# Designing a nanobody against an endonuclease from Alphaproteobacteria

Target endonuclease: MAEHSVAARYELQGCSLLESRWRGLAGEIDLIFRDGDEIVFVEVKKSTSHAQASYRLGRQQMDRICLAALEFADGIDGGRAVPMRFDAALVDGLGRVDIIHNAFGMN

Starting nanobody, numbered sequentially along its chain: EVQLLESGGGLVQPGGSLRLSCAASGFTPDSDWDSWVRQAPGKGPEWVSGISAEGDITYYARSVKGRFTISRDNSKNTLYLQMNSLRAEDTAVYYCARYEMTSYDSFRFEFKRYRGQGTLVTVSS

All structures and binding changes described here are computed predictions, not experimental observations.

1. Is the D56→E/Y59→W variant predicted to outperform the starting design at binding? No, it underperforms. Originally, binder Y59 rests against target L25, A26, R64 and L67, while binder D56 lies near the like charge of target D63. The variant cannot be placed reliably, so contacts do not explain the loss. The starting design remains the template, the best design so far and the basis of the next round.

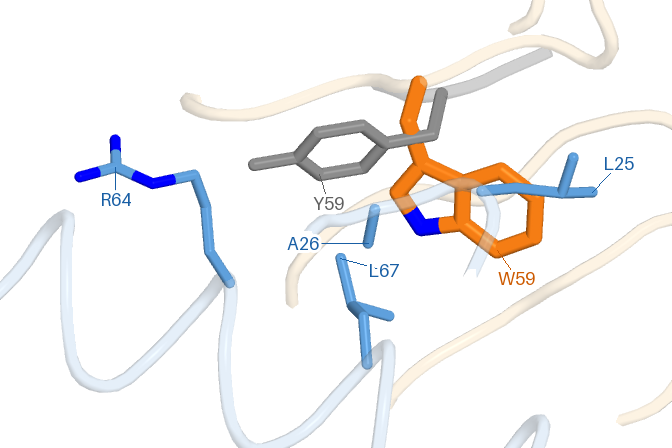
Y59→W beside target L25, A26, R64 and L67, with the old side chain gray, the new one orange and target residues blue. Throughout, dashed lines are the polar contacts of just the one model drawn; only those that persist from model to model count as bonds in the text.

2. How does predicted affinity change with I51→L/R113→Y? It falls, and the template stays. Binder I51 in CDR2 only grazes target L67, but R113 in CDR3 forms a salt bridge with target D74. Tyrosine cannot supply that positive charge, a plausible cost, though the variant has no dependable pose to confirm it.

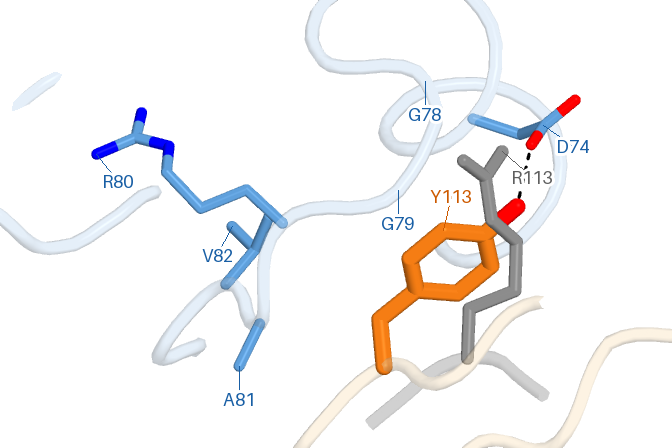
R113→Y with target D74 and the stretch from G78 to V82.

3. Would R108→S/E110→I be preferred over the template for engaging the target? Yes, it is predicted to bind better, and both CDR3 substitutions are carried forward. Binder S108 replaces a salt bridge to target E38 with a hydrogen bond and also touches target R85. Binder I110 meets target A81 and P83, as the glutamate does. A nonpolar side chain probably suits those two residues better, but either substitution could supply the gain.

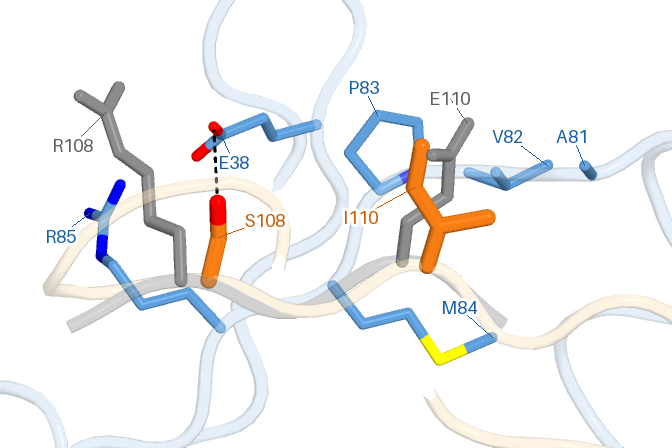
R108→S/E110→I with target E38 and the stretch from A81 to R85.

4. True or false: F111→I/R113→T is expected to cost the nanobody some binding. True, a great deal is lost, and neither substitution is kept. In the template, binder F111 covers the hydrophobic target residues L70, M84 and F86, and binder R113 pairs with target D74. No reliable pose emerges for the variant; shrinking the hydrophobic group while removing the charge may weaken two attachments at once.

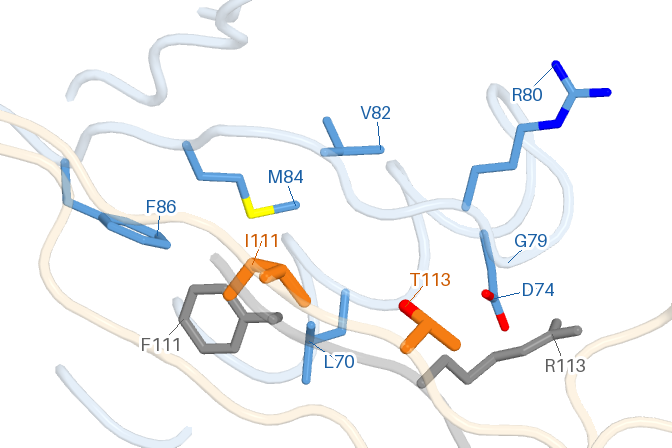
F111→I/R113→T among target L70, D74, G79, M84 and F86.

5. Is Y99→R/D105→N bad news for predicted binding? No, it is neither good nor bad, so the template stands. In CDR3, R99 still touches target L70 and trades a hydrogen bond to target D74 for a salt bridge. Binder N105 replaces a like-charge encounter with target E38 by a hydrogen bond. Losses elsewhere may offset these apparent benefits: binder W33 gives up its hydrogen bond to target D63, and binder F109 leaves target N102.

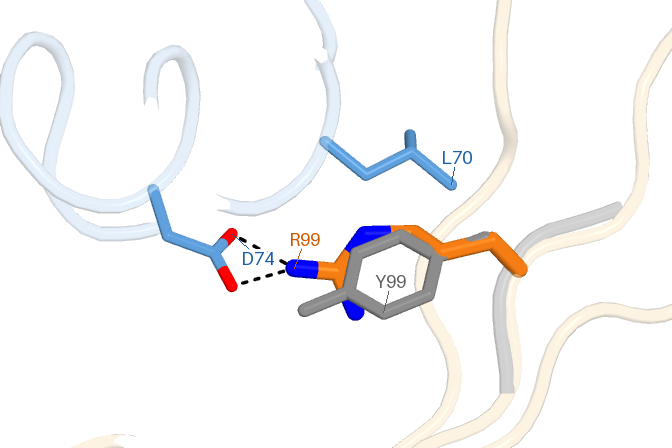
Y99→R beside target L70 and D74.

6. Is W33→I/E54→D a predicted gain, loss or wash? A large loss, and the pair is dropped. In the template, W33 in CDR1 lies against target helix residues C66, L67 and L70 and hydrogen-bonds to D63, while E54 in CDR2 forms a salt bridge with target R59. The smaller replacements may fall short of these partners, although the variant's placement is too uncertain to tell.

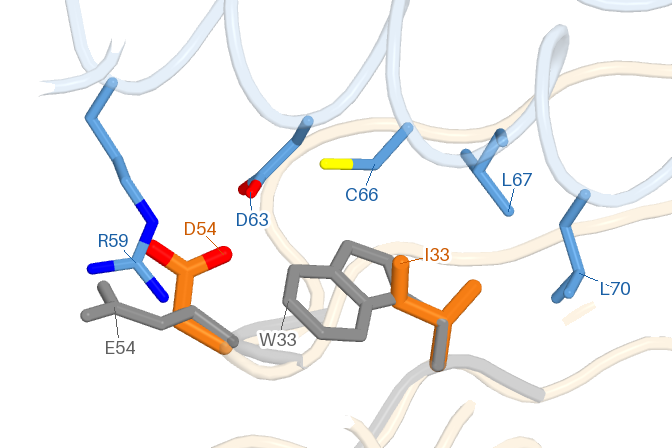
W33→I/E54→D with target R59, D63, C66, L67 and L70.

7. Does W33→F/F111→A outperform the template in modelled binding? Yes, it does, and it becomes the template. Binder F33 loses the hydrogen bond but keeps an aromatic ring against target D63, C66, L67 and L70. Binder A111 gives up target L70 and F86, retains M84 and gains a backbone-to-backbone hydrogen bond with V82. Meanwhile, binder M101 comes into contact with target M84 and F86. The small alanine may let CDR3 settle against the target strand while methionine takes over the packing, though its effect is not isolated.

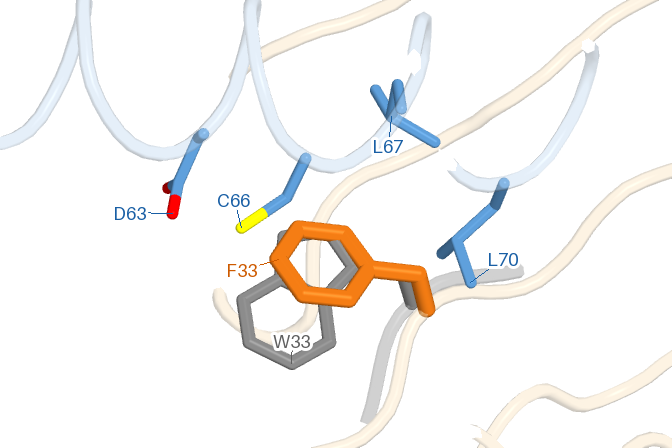
W33→F against target D63, C66, L67 and L70.

8. What happens to predicted affinity with S52→K/A111→V? It falls sharply, so the template is unchanged. K52 in CDR2 gains a salt bridge with target D63 but approaches the positive target R59. Binder V111 keeps the backbone bond and adds contact with target L70. However, binder F33, I57 and M101 lose touch with target D63, Q60 and M84, respectively. Charge repulsion, crowding or both may outweigh the new contacts.

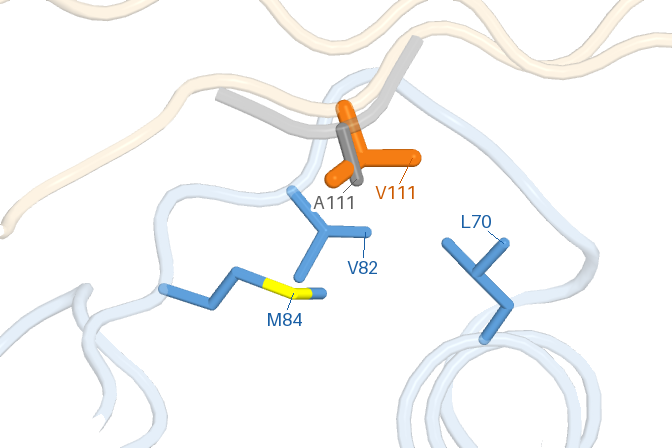
A111→V near target L70, V82 and M84.

9. Would F33→Y/S108→G be preferred for engaging the target? No, the template is predicted to bind far better and is retained. Binder Y33 gains a hydrogen bond to target D63 but loses L70, and binder G108 lacks serine's bond to target E38. The whole nanobody shifts: its framework W47 loses its contact with target L70 and its bond to D74, and its Y59 leaves target R64. New contacts from binder S35 and V37 apparently do not compensate.

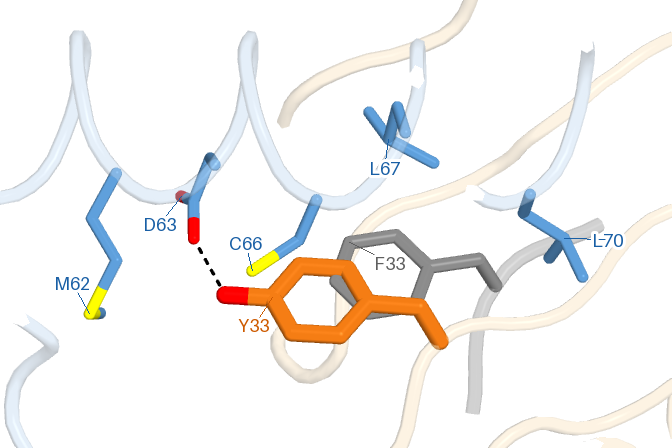
F33→Y with target M62, D63, C66, L67 and L70.

10. True or false: Y104→G/S106→P would reduce predicted binding. True, and by a wide margin, so both are discarded. Binder G104 lacks tyrosine's hydrogen bond to target E38, and the backbone bond at binder position 106 moves from target N107 to N102. These modest changes hardly explain so large a loss. Glycine loosens a backbone and proline restricts it, so the pair may disfavor the bound shape of CDR3.

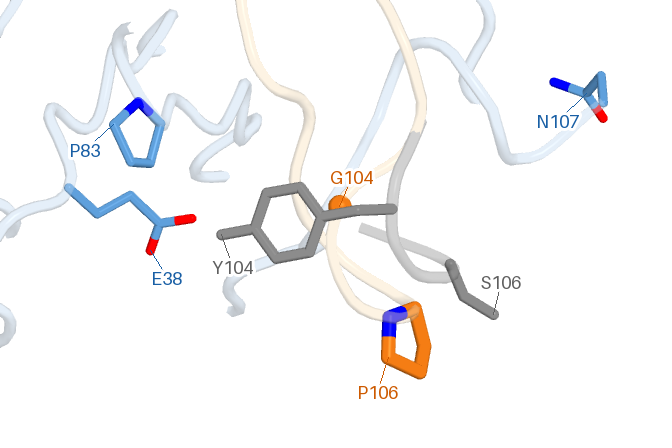
Y104→G/S106→P near target E38, P83 and N107.

11. Does Y104→L/F107→G spell bad news for computed binding? No, it is good news, and this variant becomes the template. Binder L104 has no steady target contact, while G107 gives up target H101 and only brushes N102. In return, binder M101 reaches target L70, and binder S108 gains a backbone hydrogen bond to target N102. Removing the rings may help the loop seat itself. The bond from binder Y104 to target E38 disappears here too, so its loss alone is unlikely to explain round 10.

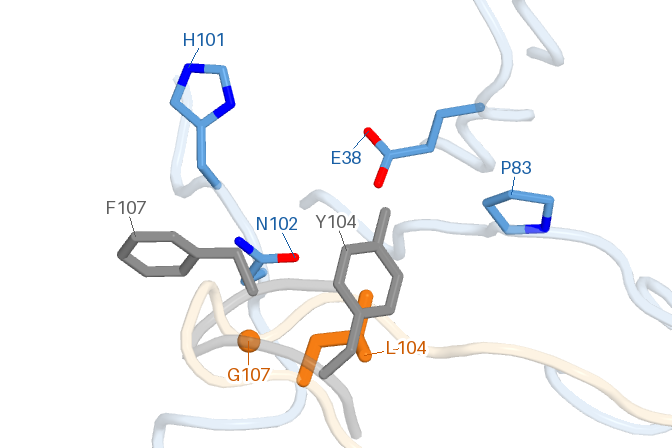
Y104→L/F107→G with target E38, P83, H101 and N102.

12. A quick check on F33→W/I110→L: gain, loss or wash? A predicted loss, and the template stays. Binder W33 touches the same helix residues as phenylalanine, and binder L110 adds target A81 and V82 to its contact with P83. Yet binder M101 loses target L70. The larger ring may displace the methionine, or leucine may fit the strand less well; this round cannot separate the two.

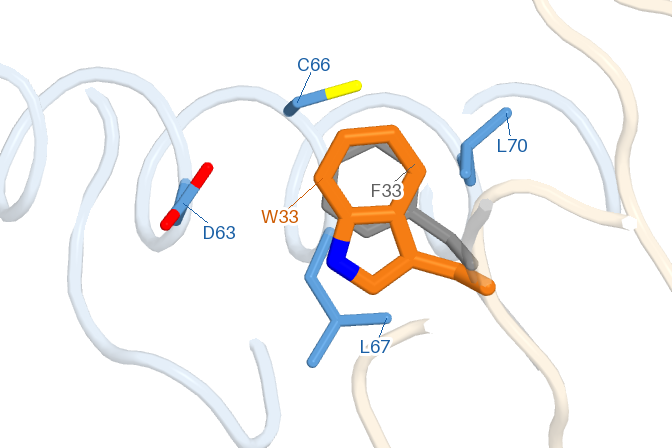
F33→W against target D63, C66, L67 and L70.

13. Is D56→H/Y59→V expected to outperform the template at binding? No, they perform alike, and these CDR2 substitutions are not adopted. Binder H56 skims target R59, Q60 and D63, where aspartate has no steady contact. Binder V59 keeps target L25 and A26 but loses R64 and L67. Neighbors may make up the difference, as binder I57 reaches target L67 and binder A61 reaches target L25.

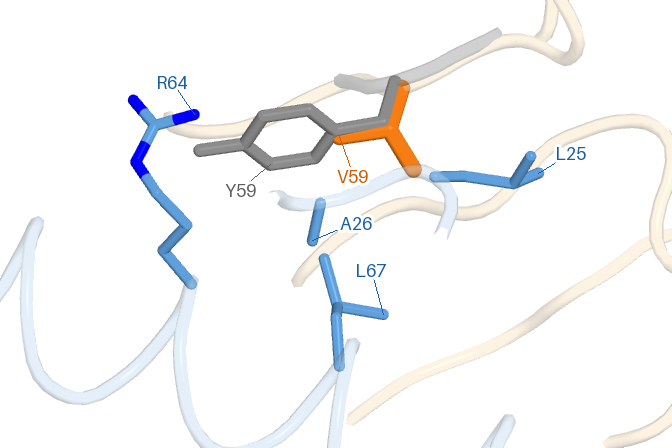
Y59→V beside target L25, A26, R64 and L67.

14. How does predicted affinity respond to Y59→R/Y99→F? It falls, leaving the template in place. Binder R59 hydrogen-bonds to the backbone of target A26, but loses L25 and L67 and brings a positive charge near target R64. Binder F99 keeps its packing but has no hydroxyl to bond with target D74, and binder W47 also loses its bond to that aspartate. Both the repulsion and the lost bonds could contribute.

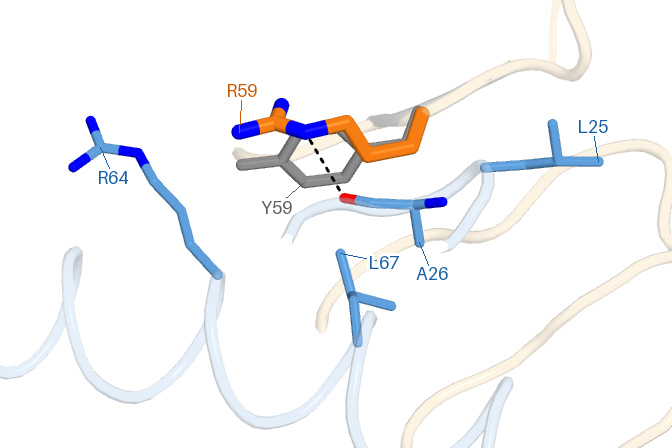
Y59→R beside target L25, A26, R64 and L67.

15. Would G107→H/I110→F be the preferred partner for the target? No, the template is predicted to bind better and is kept. Binder H107 rests on target H101 and N102, and binder F110 spreads from target P83 onto A81 and V82. However, binder S108 loses its backbone bond to target N102. That bond is also absent with phenylalanine at binder position 107, suggesting that a ring there hinders the loop's close approach.

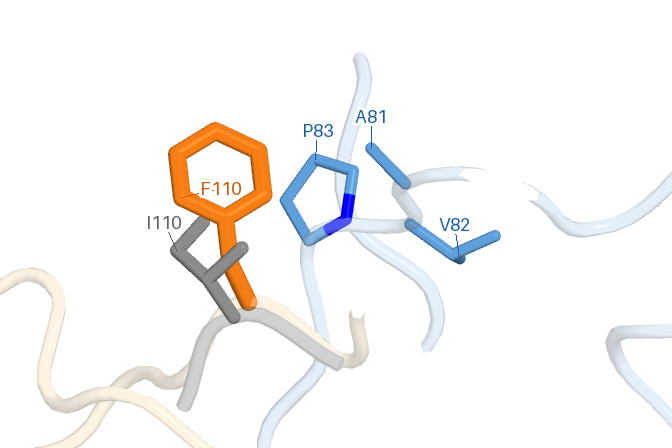
I110→F over target A81, V82 and P83.

16. True or false: F33→Y/S108→G would cost the present template some predicted binding. False; binding stays about the same, and the template is not replaced. Binder Y33 hydrogen-bonds to target D63 while keeping L70. Binder G108 loses target E38 but retains the backbone bond to N102. The same pair is very costly in round 9, and the two templates differ only by Y104→L/F107→G. That change may steady the pose through a backbone bond that needs no serine side chain.

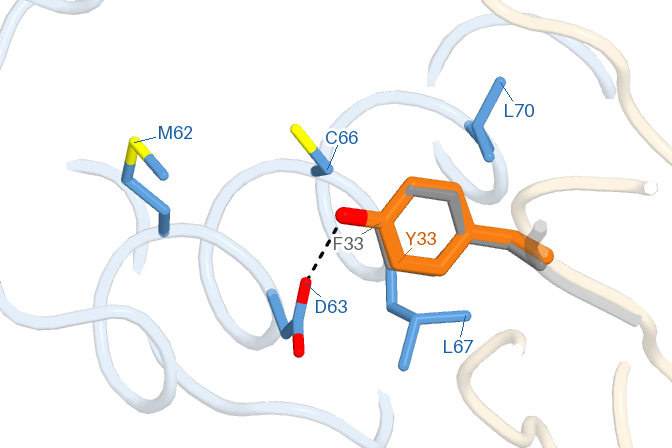
F33→Y with target M62, D63, C66, L67 and L70.

17. Is D34→A/K112→Y bad news for expected binding? No, it is neither good nor bad, and the template stands. Binder position 34 in CDR1 only grazes target L67 with either side chain. Y112 in CDR3 meets target A81 more fully than lysine does, and binder R113 gains hydrogen bonds to the backbone of target A73 and D77. Binder I110 trades target P83 for A81, and these rearrangements appear to balance out.

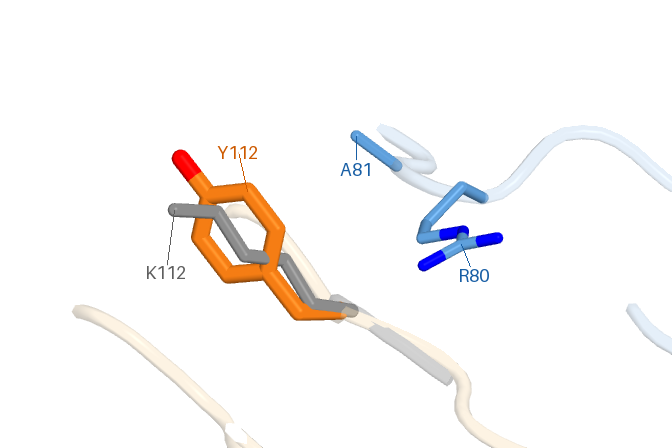
K112→Y beside target R80 and A81.

The best design overall comes from round 11. It carries W33→F/Y104→L/F107→G/R108→S/E110→I/F111→A and is predicted to bind far better than the starting nanobody, with a confidently modelled interface.

Final nanobody: EVQLLESGGGLVQPGGSLRLSCAASGFTPDSDFDSWVRQAPGKGPEWVSGISAEGDITYYARSVKGRFTISRDNSKNTLYLQMNSLRAEDTAVYYCARYEMTSLDSGSFIAKRYRGQGTLVTVSS

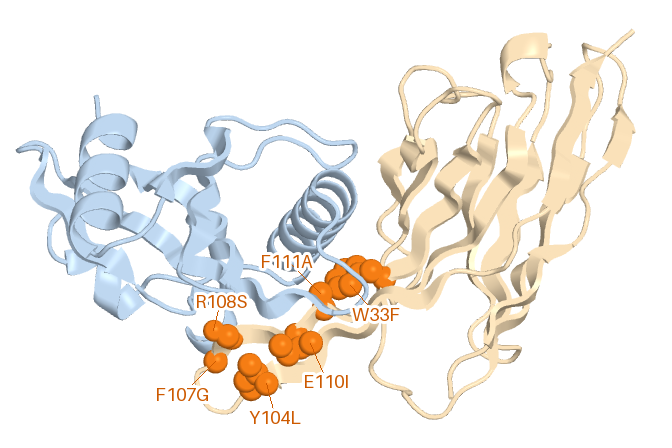
The final complex, with the target pale blue, the binder pale orange and side chains that differ from the start as orange spheres.

The predictions favor a binder that covers the target's helix with hydrophobic side chains and pairs its CDR3 backbone with the neighboring strand. On the helix, they favor an aromatic ring at binder position 33, phenylalanine in the best design, joined by W47, Y99 and M101 around target L70. Target D74 takes hydrogen bonds from binder W47 and Y99 and a salt bridge from R113. Binder I57 covers target Q60 and D63, while tyrosine at binder position 59 covers target L25 and A26, with valine apparently tolerated.

Along the strand, binder F109 and A111 make backbone bonds with target M84 and V82, and binder I110 rests on target P83. Small residues at binder positions 107, 108 and 111 appear to allow this fit. Although every substitution is tested in a pair, the predictions argue against removing the charge at binder position 113, placing positive charges near target R59 or R64, combining glycine at 104 with proline at 106 in CDR3, and adding bulk to that loop merely to touch more of the target.